Minibinder replacements against a GNAT family N-acetyltransferase

The target was a GNAT family N-acetyltransferase from Mycobacteriales.

Target sequence: MEAVEINAGAWYLRALRDDDRVTDRPALALAGVTDPDYVRACERGWDDETRFTWAVCEPTTGEMLAEIAIEPLGDEGEACLTGYAREGYDEPLAAARPVVRRFAEGALGYTIVG

Starting binder sequence: SSLSMSERYRELAERAAGSRFTPEQEREFEELIGKLIDYAEANEDNPYISGSYSDYWLEFRDFLRKYRPELYAAQ

Computed backbone of the complex, before any changes:
């Protein structure tokens, strides 16, 4: 599916990017994610509906502060929420979680476990 | 205690008011920030939208980086 953007109140949620306009690689490196193919894997996750992930961003700069994902757990419509934040940015991640949960349950029809 | 997206954009617009923009740059700034405010407000009650916000945000960011990079440095 095409990635969906979310207004999480104080925080802007978008798909991760690594292109000529926007690269999330510096923010990913600060969070310990150094795989140069990580963003492409995130894009495939949206396309294949196997992992739905967002960059949790400061809305005036667009800087990625955290990542939050919906991870389907196989058959029967269950999924979990996963995420991590850069040091000092647990608040954006925590604020994004209930909004992403509602998207998983309401728009995608998952039962969130965990 | 965090400001909403629309409140942050309005606050930024106020800091830029009376700025070093030419008249043409001022019109472009007002158009770009207005689209972001309108988007943020339209999605406060229905937060799940596809697509178009990234386009507005990218244009705005590129505009500010080019003409007013100091507004980001003051954060």
């Amino acid at each position: 599916m095409e990635a969906v953007e979310i207004n999480a109140g104080a925080w802007y949620l978008r798909a991760l990017r690594d292109d000529d306009r926007v690269t999330d690689r510096p923010a990913l490196a600060l969070a310990g994610v150094t795989d140069p193919d990580y963003v492409r894997a995130c894009e495939r996750g949206w396309d294949d509906e196997t992992r739905f992930t967002w960059a949790v961003c400061e809305p005036t700069t667009g800087e990625m502060l955290a990542e939050i994902a919906i991870e389907p757990l196989g058959d029967e419509g269950e999924a979990c929420l996963t995420g991590y934040a850069r040091e000092g940015y647990d608040e954006p991640l925590a604020a994004a979680r209930p909004v992403v949960r509602r998207f998983a349950e309401g728009a995608l029809g998952y039962t969130i476990v965990g | 205690s965090s400001l909403s997206m629309s409140e942050r954009y309005r606050e930024l617009a106020e800091r830029a008011a009376g700025s070093r923009f030419t008249p043409e740059q001022e019109r472009e700034f007002e158009e770009l920030i207005g689209k972001l405010i309108d988007y943020a407000e339209a999605n406060e009650d229905n937060p799940y939208i596809s697509g178009s916000y990234s386009d507005y945000w990218l244009e705005f960011r590129d505009f500010l980086r080019k003409y007013r990079p100091e507004l980001y440095a003051a954060q």

All structures and changes in binding described here were computational predictions, not experimental observations.

The first design combined I49R with R61P and was predicted to be harmful relative to the starting binder, which remained the baseline. In the binder's loop, Arg49 kept a backbone hydrogen bond to target Glu5 and added a bond to target Asn7, which lost its bond to binder Ala40. Pro61 rested against target Thr61 but gave up arginine's hydrogen bond to the backbone of target Arg21. Proline may have strained the binder's third helix, although neither replacement was tested alone.

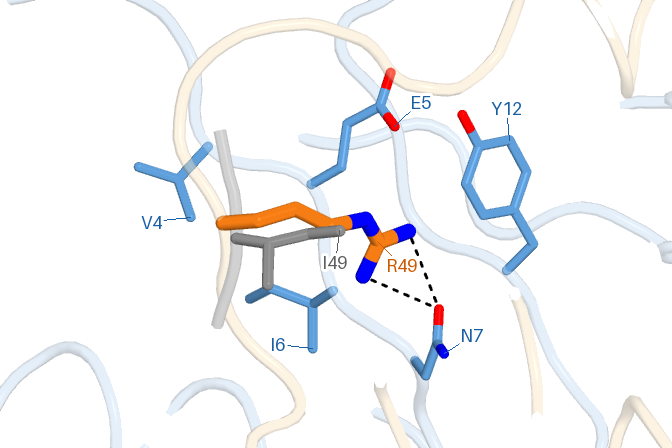
I49R beside target Glu5, Asn7 and Tyr12, with the old side chain in gray, the new one in orange and target residues in blue. Only one of the repeated predictions is pictured each time, with dashes for its possible hydrogen bonds; the discussion ignores those that don't recur across predictions.

Together, R8L and Y72S were predicted to be harmless, with no real gain, and were not kept. Leu8, in the first helix, still met target Pro59 but lost arginine's contact with Trp11 and salt bridge to Glu58. Ser72 only grazed target Thr61 and lacked tyrosine's hydrogen bond to the Thr60 backbone. Those interactions appeared dispensable in this setting.

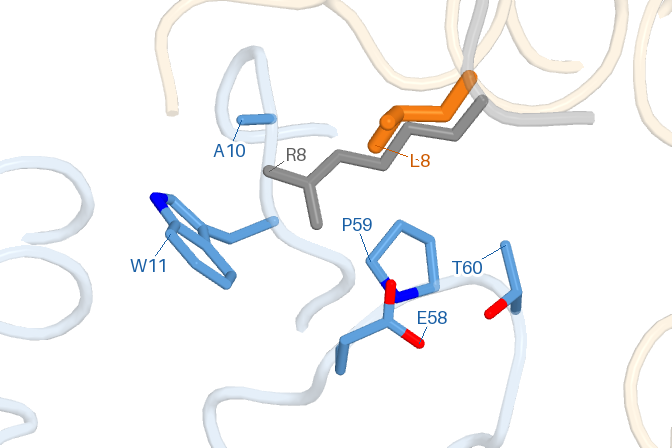
R8L near target Trp11, Glu58 and Pro59.

E7D alone was predicted to be neutral and left the baseline unchanged. Neither acidic side chain made steady contact with the target from this first-helix position. Binder Arg8 gained a hydrogen bond to the backbone of target Ala10, without evident benefit.

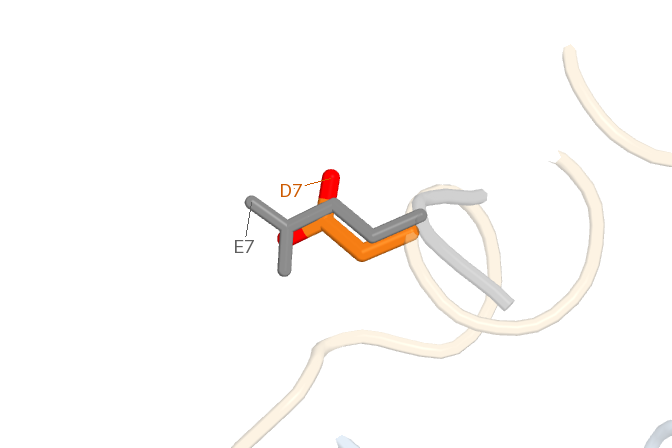
E7D, with no target residue close enough to be drawn.

The prediction for L58K with E59D was that they would be very harmful. In the baseline's third helix, Leu58 lay against target Arg21 and Glu59 brushed it. The new design could not be placed reliably on the target, so its contacts were unknown. A lysine beside that arginine could have caused repulsion, and aspartate favors helices less than glutamate does, but both explanations were inferences.

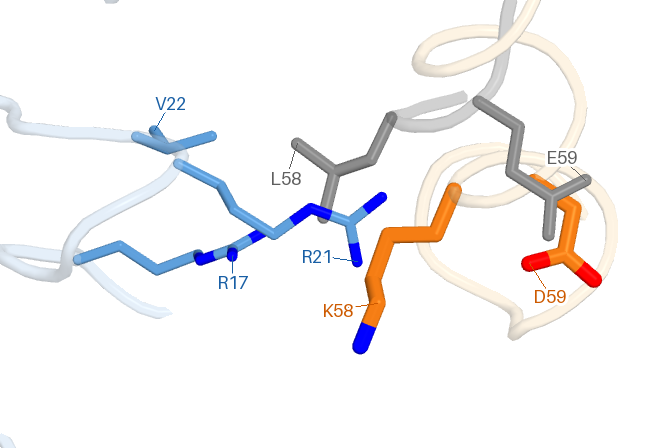
L58K and E59D with target Arg17, Arg21 and Val22.

A design carrying E31D and W57S was predicted to be harmful. Binder Trp57 had spread its large ring across target Tyr12, Val22, Thr61 and Gly62, whereas serine scarcely reached Tyr12. Binder position 31 had no lasting target contact in either form. The lost aromatic surface was therefore the likelier cause, though an effect of Asp31 on the second helix could not be excluded.

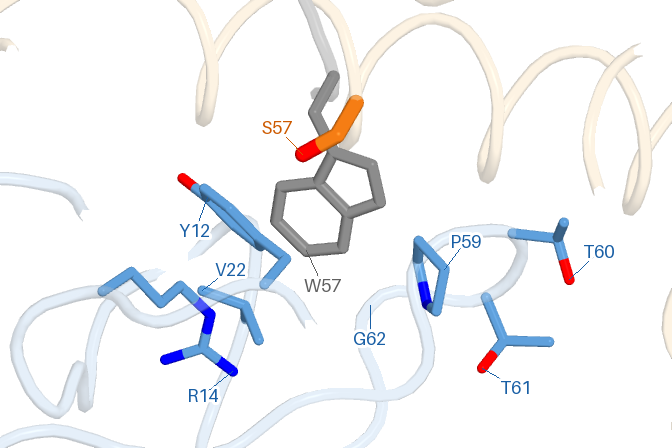
W57S among target Tyr12, Val22, Thr61 and Gly62.

Pairing P47M with D62W was predicted to be severely harmful. Binder Pro47 had touched target Asn7 and shared a backbone hydrogen bond with it, while binder Asp62 had formed a salt bridge with target Arg21. No dependable arrangement of the new complex emerged. Removing proline might have loosened the loop, or tryptophan might have been too bulky for its site.

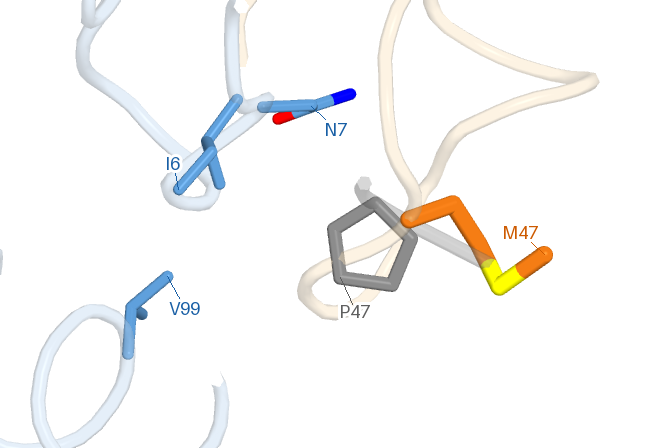
P47M near target Ile6, Asn7 and Val99.

S4T and R20G came out as harmless in the prediction, but offered no advantage and were dropped. Threonine at binder position 4 skimmed target Gly9 and Ala10 just as serine had, and binder loop position 20 did not engage the target with either residue.

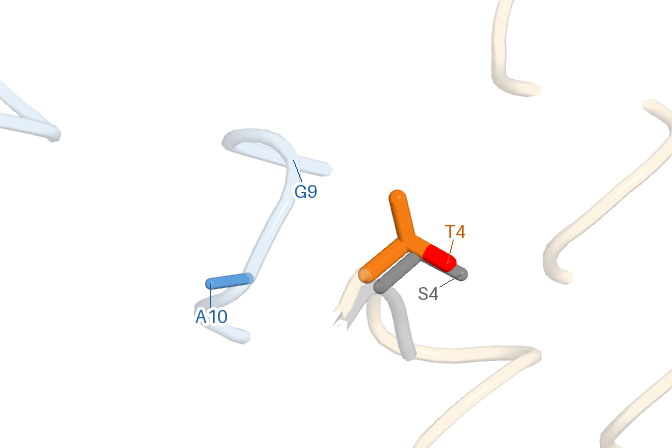
S4T beside target Gly9 and Ala10.

The combination of I49L and S54R was predicted to be helpful, and it became the baseline. Leu49 retained the backbone hydrogen bond to target Glu5 and now also nestled against Glu5, Ile6, Asn7 and Tyr12, suggesting that leucine's shape fitted this surface better. Arg54 exchanged serine's hydrogen bonds to target Glu5 and Tyr12 for close contact and a salt bridge with Glu5, a plausible match of opposite charges. Elsewhere, binder Arg61 bonded to the backbone of target Thr61 and no longer sat near the like charge of target Arg21. The design did not separate the two replacements' contributions.

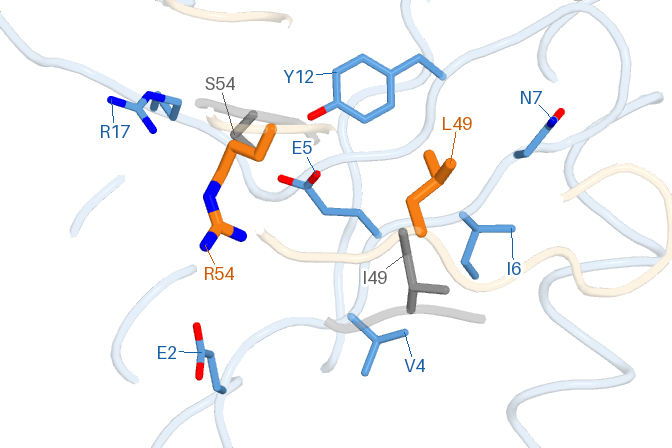
I49L and S54R with target Glu2, Glu5, Ile6, Asn7 and Tyr12.

Against this baseline, S2K with R61I was predicted to be neutral, and neither was retained. Lys2 lost serine's hydrogen bond to target Glu91. Ile61 traded the bond to the target Thr61 backbone for glancing contacts with Val22, Pro59, Thr61 and Gly62. The salt bridge from binder Arg54 to target Glu5 also disappeared, so none of these polar links seemed essential.

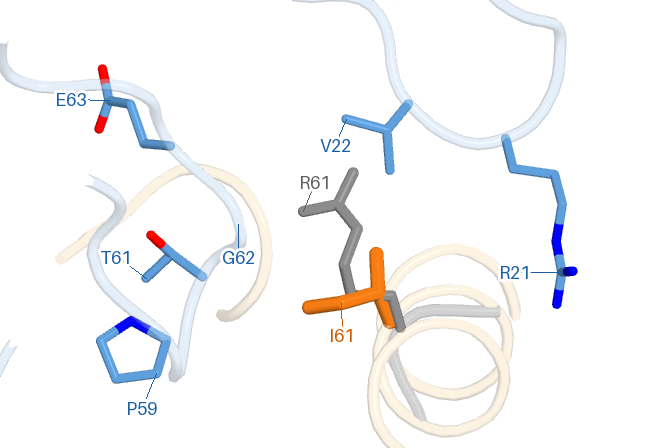
R61I near target Val22, Pro59, Thr61 and Gly62.

Introducing R54Q and A74P had a harmful predicted effect. Gln54 hydrogen-bonded to target Glu5, Tyr12 and Arg17 but could not form a salt bridge. Binder Tyr48 lost contact with target Ile6, as did binder Trp57 with target Arg14 and Val22. Binder position 74 stayed clear of the target, which pointed toward the missing arginine as the cause without proving it.

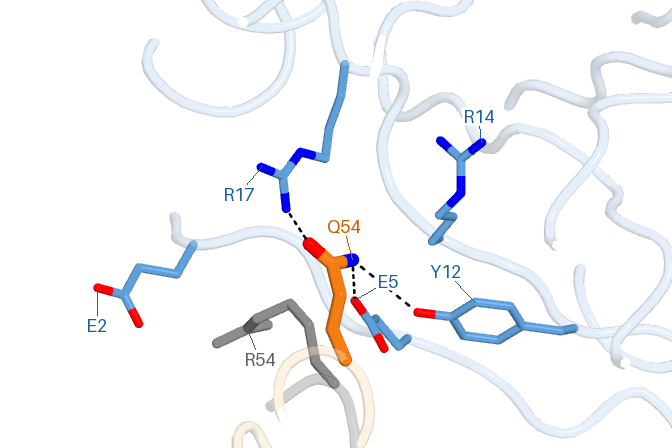
R54Q among target Glu2, Glu5, Tyr12 and Arg17.

Y53V together with Q75Y was predicted to be strongly harmful. Binder Tyr53 had leaned on target Tyr12, while the smaller valine made only faint contact with target Glu5. At the binder's end, Tyr75 reached target Glu58 and Thr61, which glutamine had not, but binder Pro47 lost its backbone bond to target Asn7. Losing the ring at position 53 may have unsettled the interface, or the new terminal contact may have shifted the binder.

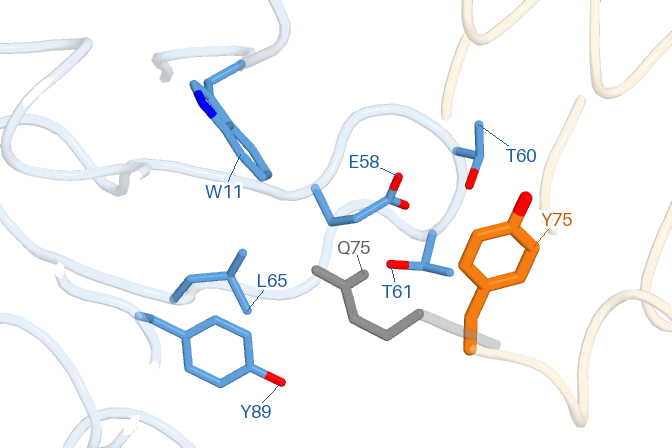
Q75Y near target Trp11, Glu58 and Thr61.

On its own, R54T was predicted to be harmful. Threonine made hydrogen bonds to target Glu5 and Tyr12, much like the original serine, in place of the salt bridge. Binder Tyr48 parted from target Val4 and Ile6, and binder Trp57 lost target Arg14 while gaining Thr61. This single replacement showed a computed preference for arginine over threonine, probably because a long, positive side chain suited the acidic patch around target Glu2 and Glu5.

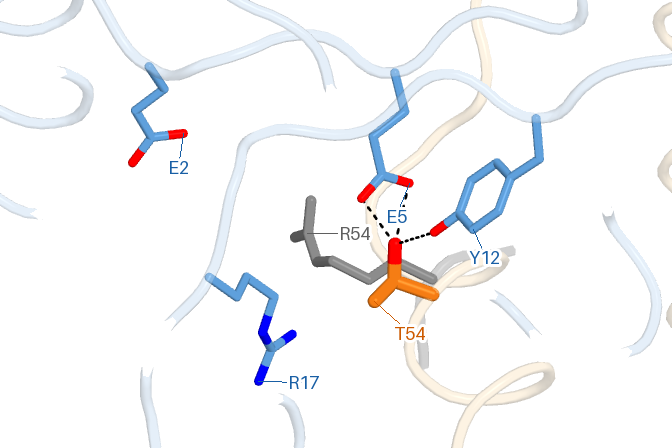
R54T with target Glu2, Glu5, Tyr12 and Arg17.

For R65W with A74L, the predicted effect was harmful. Binder Arg65 had donated a hydrogen bond to the backbone of target Arg21, and tryptophan found no stable partner on the target. Leu74 gained a contact with target Glu63, but binder Met5 drew away from target Trp11 and Tyr12. The losses apparently outweighed the gain, though either replacement could have caused them.

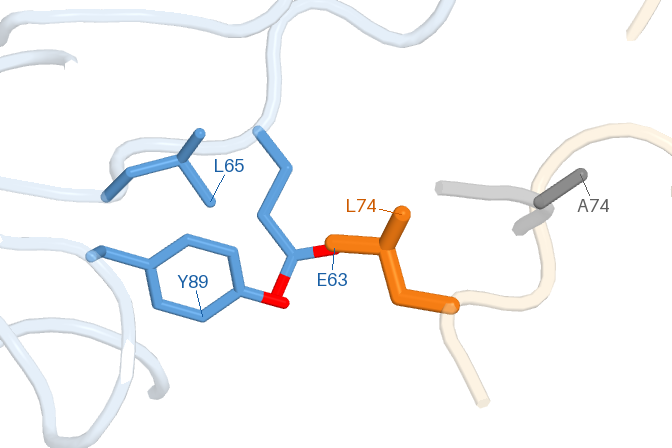
A74L near target Glu63, Leu65 and Tyr89, with the old binder laid onto the new pose.

M5L and R61S were jointly predicted to be very harmful. Leu5 preserved most of methionine's contacts, including the backbone bond to target Gly9, but no longer reached target Tyr12. Ser61 lost the bond to target Thr61 with nothing in its place, and binder Arg8 lost its bond to target Ala10 and contact with Trp11. Since isoleucine had been tolerated at position 61, the missing bond there seemed an insufficient explanation. Side-chain bulk at that position, or methionine's reach at position 5, may have mattered more.

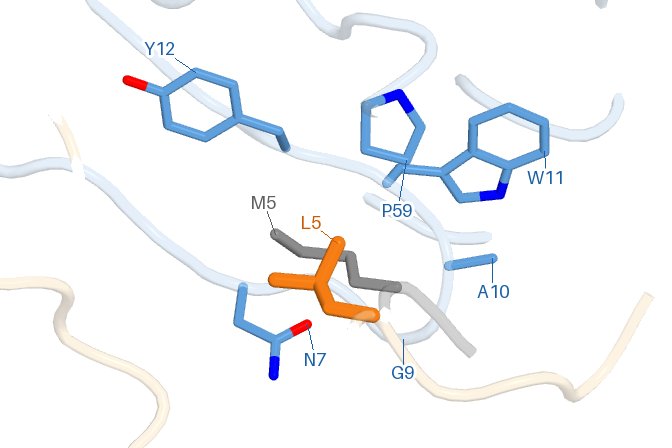
M5L among target Asn7, Gly9, Trp11, Tyr12 and Pro59.

The design with R61A and Y72H was predicted to be highly harmful. In the baseline, binder Arg61 bonded to the backbone of target Thr61, and binder Tyr72 lightly touched the same residue. The new complex was too uncertain for its contacts to explain the result. Both positions had accepted other replacements, so the cause might have been alanine's small size or the weakening of both sites at once.

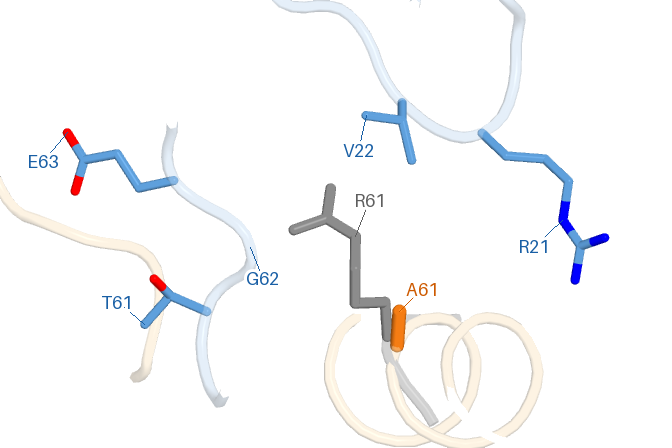
R61A laid onto the earlier design's pose, near target Arg21, Val22 and Thr61.

The single replacement D55E was predicted to be helpful and was carried into the baseline. Neither aspartate nor glutamate at this binder position held a steady contact with the target, so the interface did not explain the gain. Glutamate's greater preference for helices may have steadied the third helix, which carried Arg54 and Trp57.

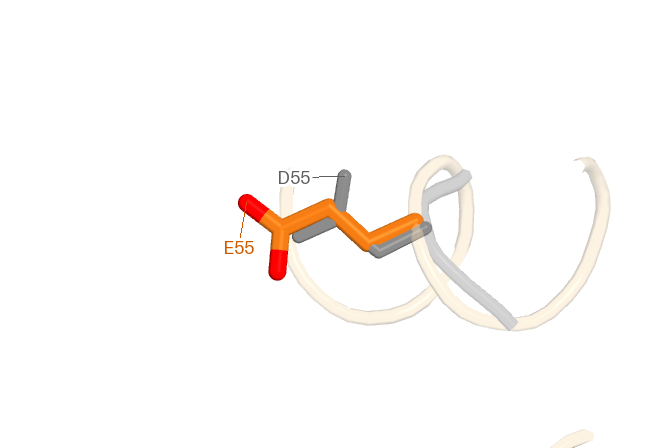
D55E, with no target residue near enough to be shown.

Combining R8Y and Y48E was predicted to be severely harmful. Binder Arg8 had engaged target Ala10, Trp11, Glu58 and Pro59, and binder Tyr48 had rested on target Val4 and Phe103. The design yielded no trustworthy placement on the target. A charged glutamate would be expected to suit that hydrophobic patch poorly, although a rigid ring at position 8 could also have contributed.

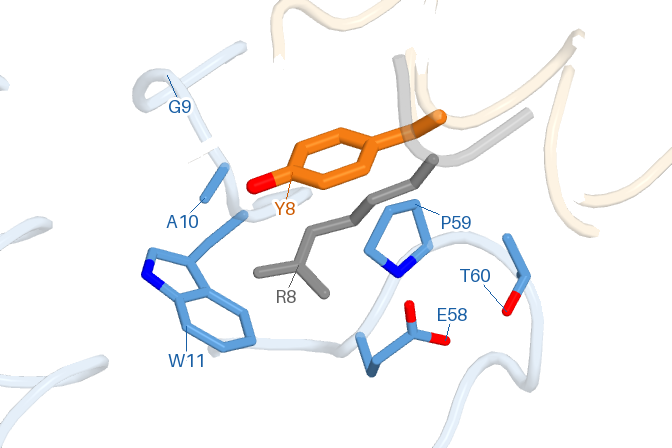
R8Y laid onto the earlier design's pose, beside target Ala10, Trp11, Glu58 and Pro59.

R8K with D62M had a helpful predicted effect, and both entered the baseline. Lys8 kept the salt bridge to target Glu58, the bond to the Ala10 backbone and the contact with Pro59, while lying against Ala10 and Glu58 instead of Trp11. Met62 replaced aspartate's salt bridge to target Arg21 with side-chain packing. Flexible methionine may have fitted along that arginine more easily than the tryptophan tried earlier, but neither replacement could be credited separately.

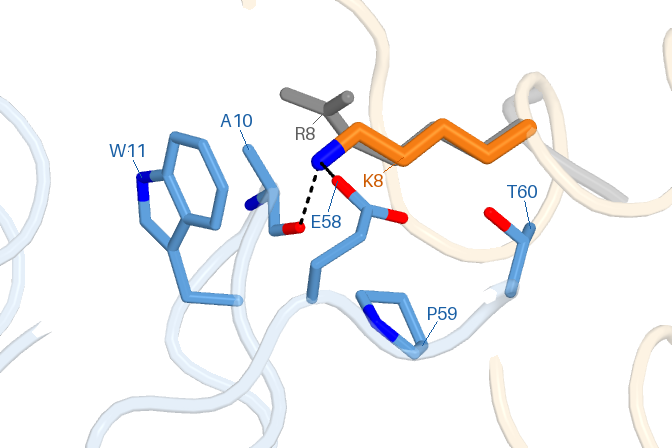
R8K with target Ala10, Trp11, Glu58 and Pro59.

S4T, this time alone, was predicted to be harmless but no improvement, and it was not adopted. As before, both serine and threonine made only marginal contact with target Gly9 and Ala10, apparently leaving the extra methyl group little to do.

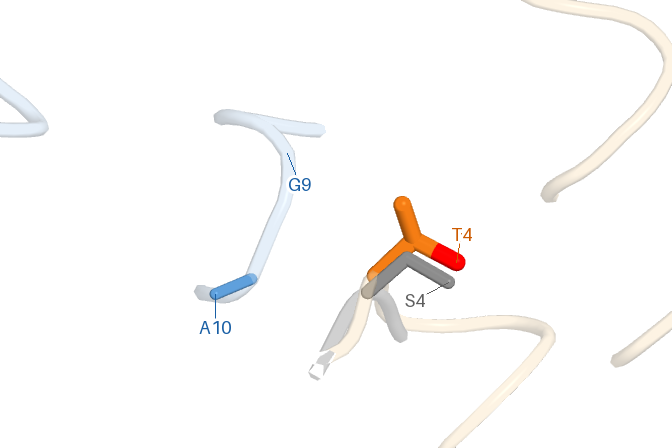
S4T next to target Gly9 and Ala10.

The best design overall carried R8K, I49L, S54R, D55E and D62M. It was predicted to bind far better than the starting binder, with a confidently modelled interface.

Final binder sequence: SSLSMSEKYRELAERAAGSRFTPEQEREFEELIGKLIDYAEANEDNPYLSGSYREYWLEFRMFLRKYRPELYAAQ

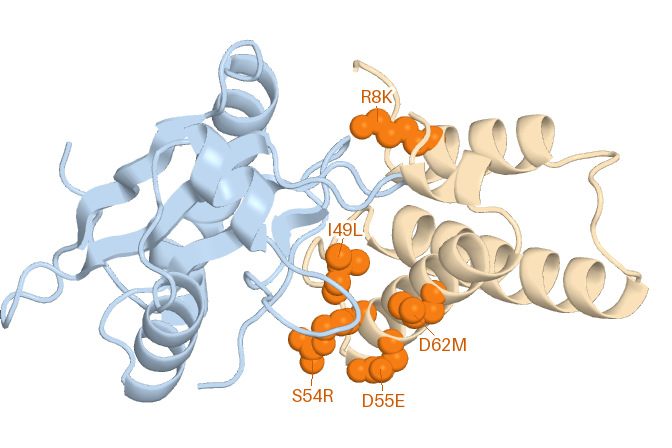
The whole final complex, with the target in pale blue, the binder in pale orange and the side chains that differ from the start as orange spheres.

The predictions favored a binder that surrounded target Tyr12 with hydrophobic and aromatic side chains: Met5, Leu49, Tyr53 and Trp57. Beside these, the binder's loop made backbone hydrogen bonds from Pro47 and Leu49 to target Asn7 and Glu5, and set the ring of Tyr48 against target Val4, Ile6 and Phe103. A long, positive side chain was preferred at binder position 54, where arginine finally lay along target Glu5 and formed a salt bridge with Glu2. Glutamate was preferred to aspartate at binder position 55 despite making no steady contact. Binder Lys8 near target Glu58 and binder Met62 against target Arg21 were favored as a pair. Binder Leu58 gave that arginine further nonpolar contact, while binder Arg61 and Arg65 bonded to the target's backbone.

The predictions argued against shrinking the binder's aromatic residues at 53 and 57, placing an acid at 48 or a positive charge at 58, using neutral polar residues at 54, putting proline or very small residues at 61, and introducing tryptophan at 62 or 65. Designs that replaced binder Met5 or Pro47 also fared badly. Apart from threonine at 54, these cautions came from paired replacements, so the blame on any one position remained tentative.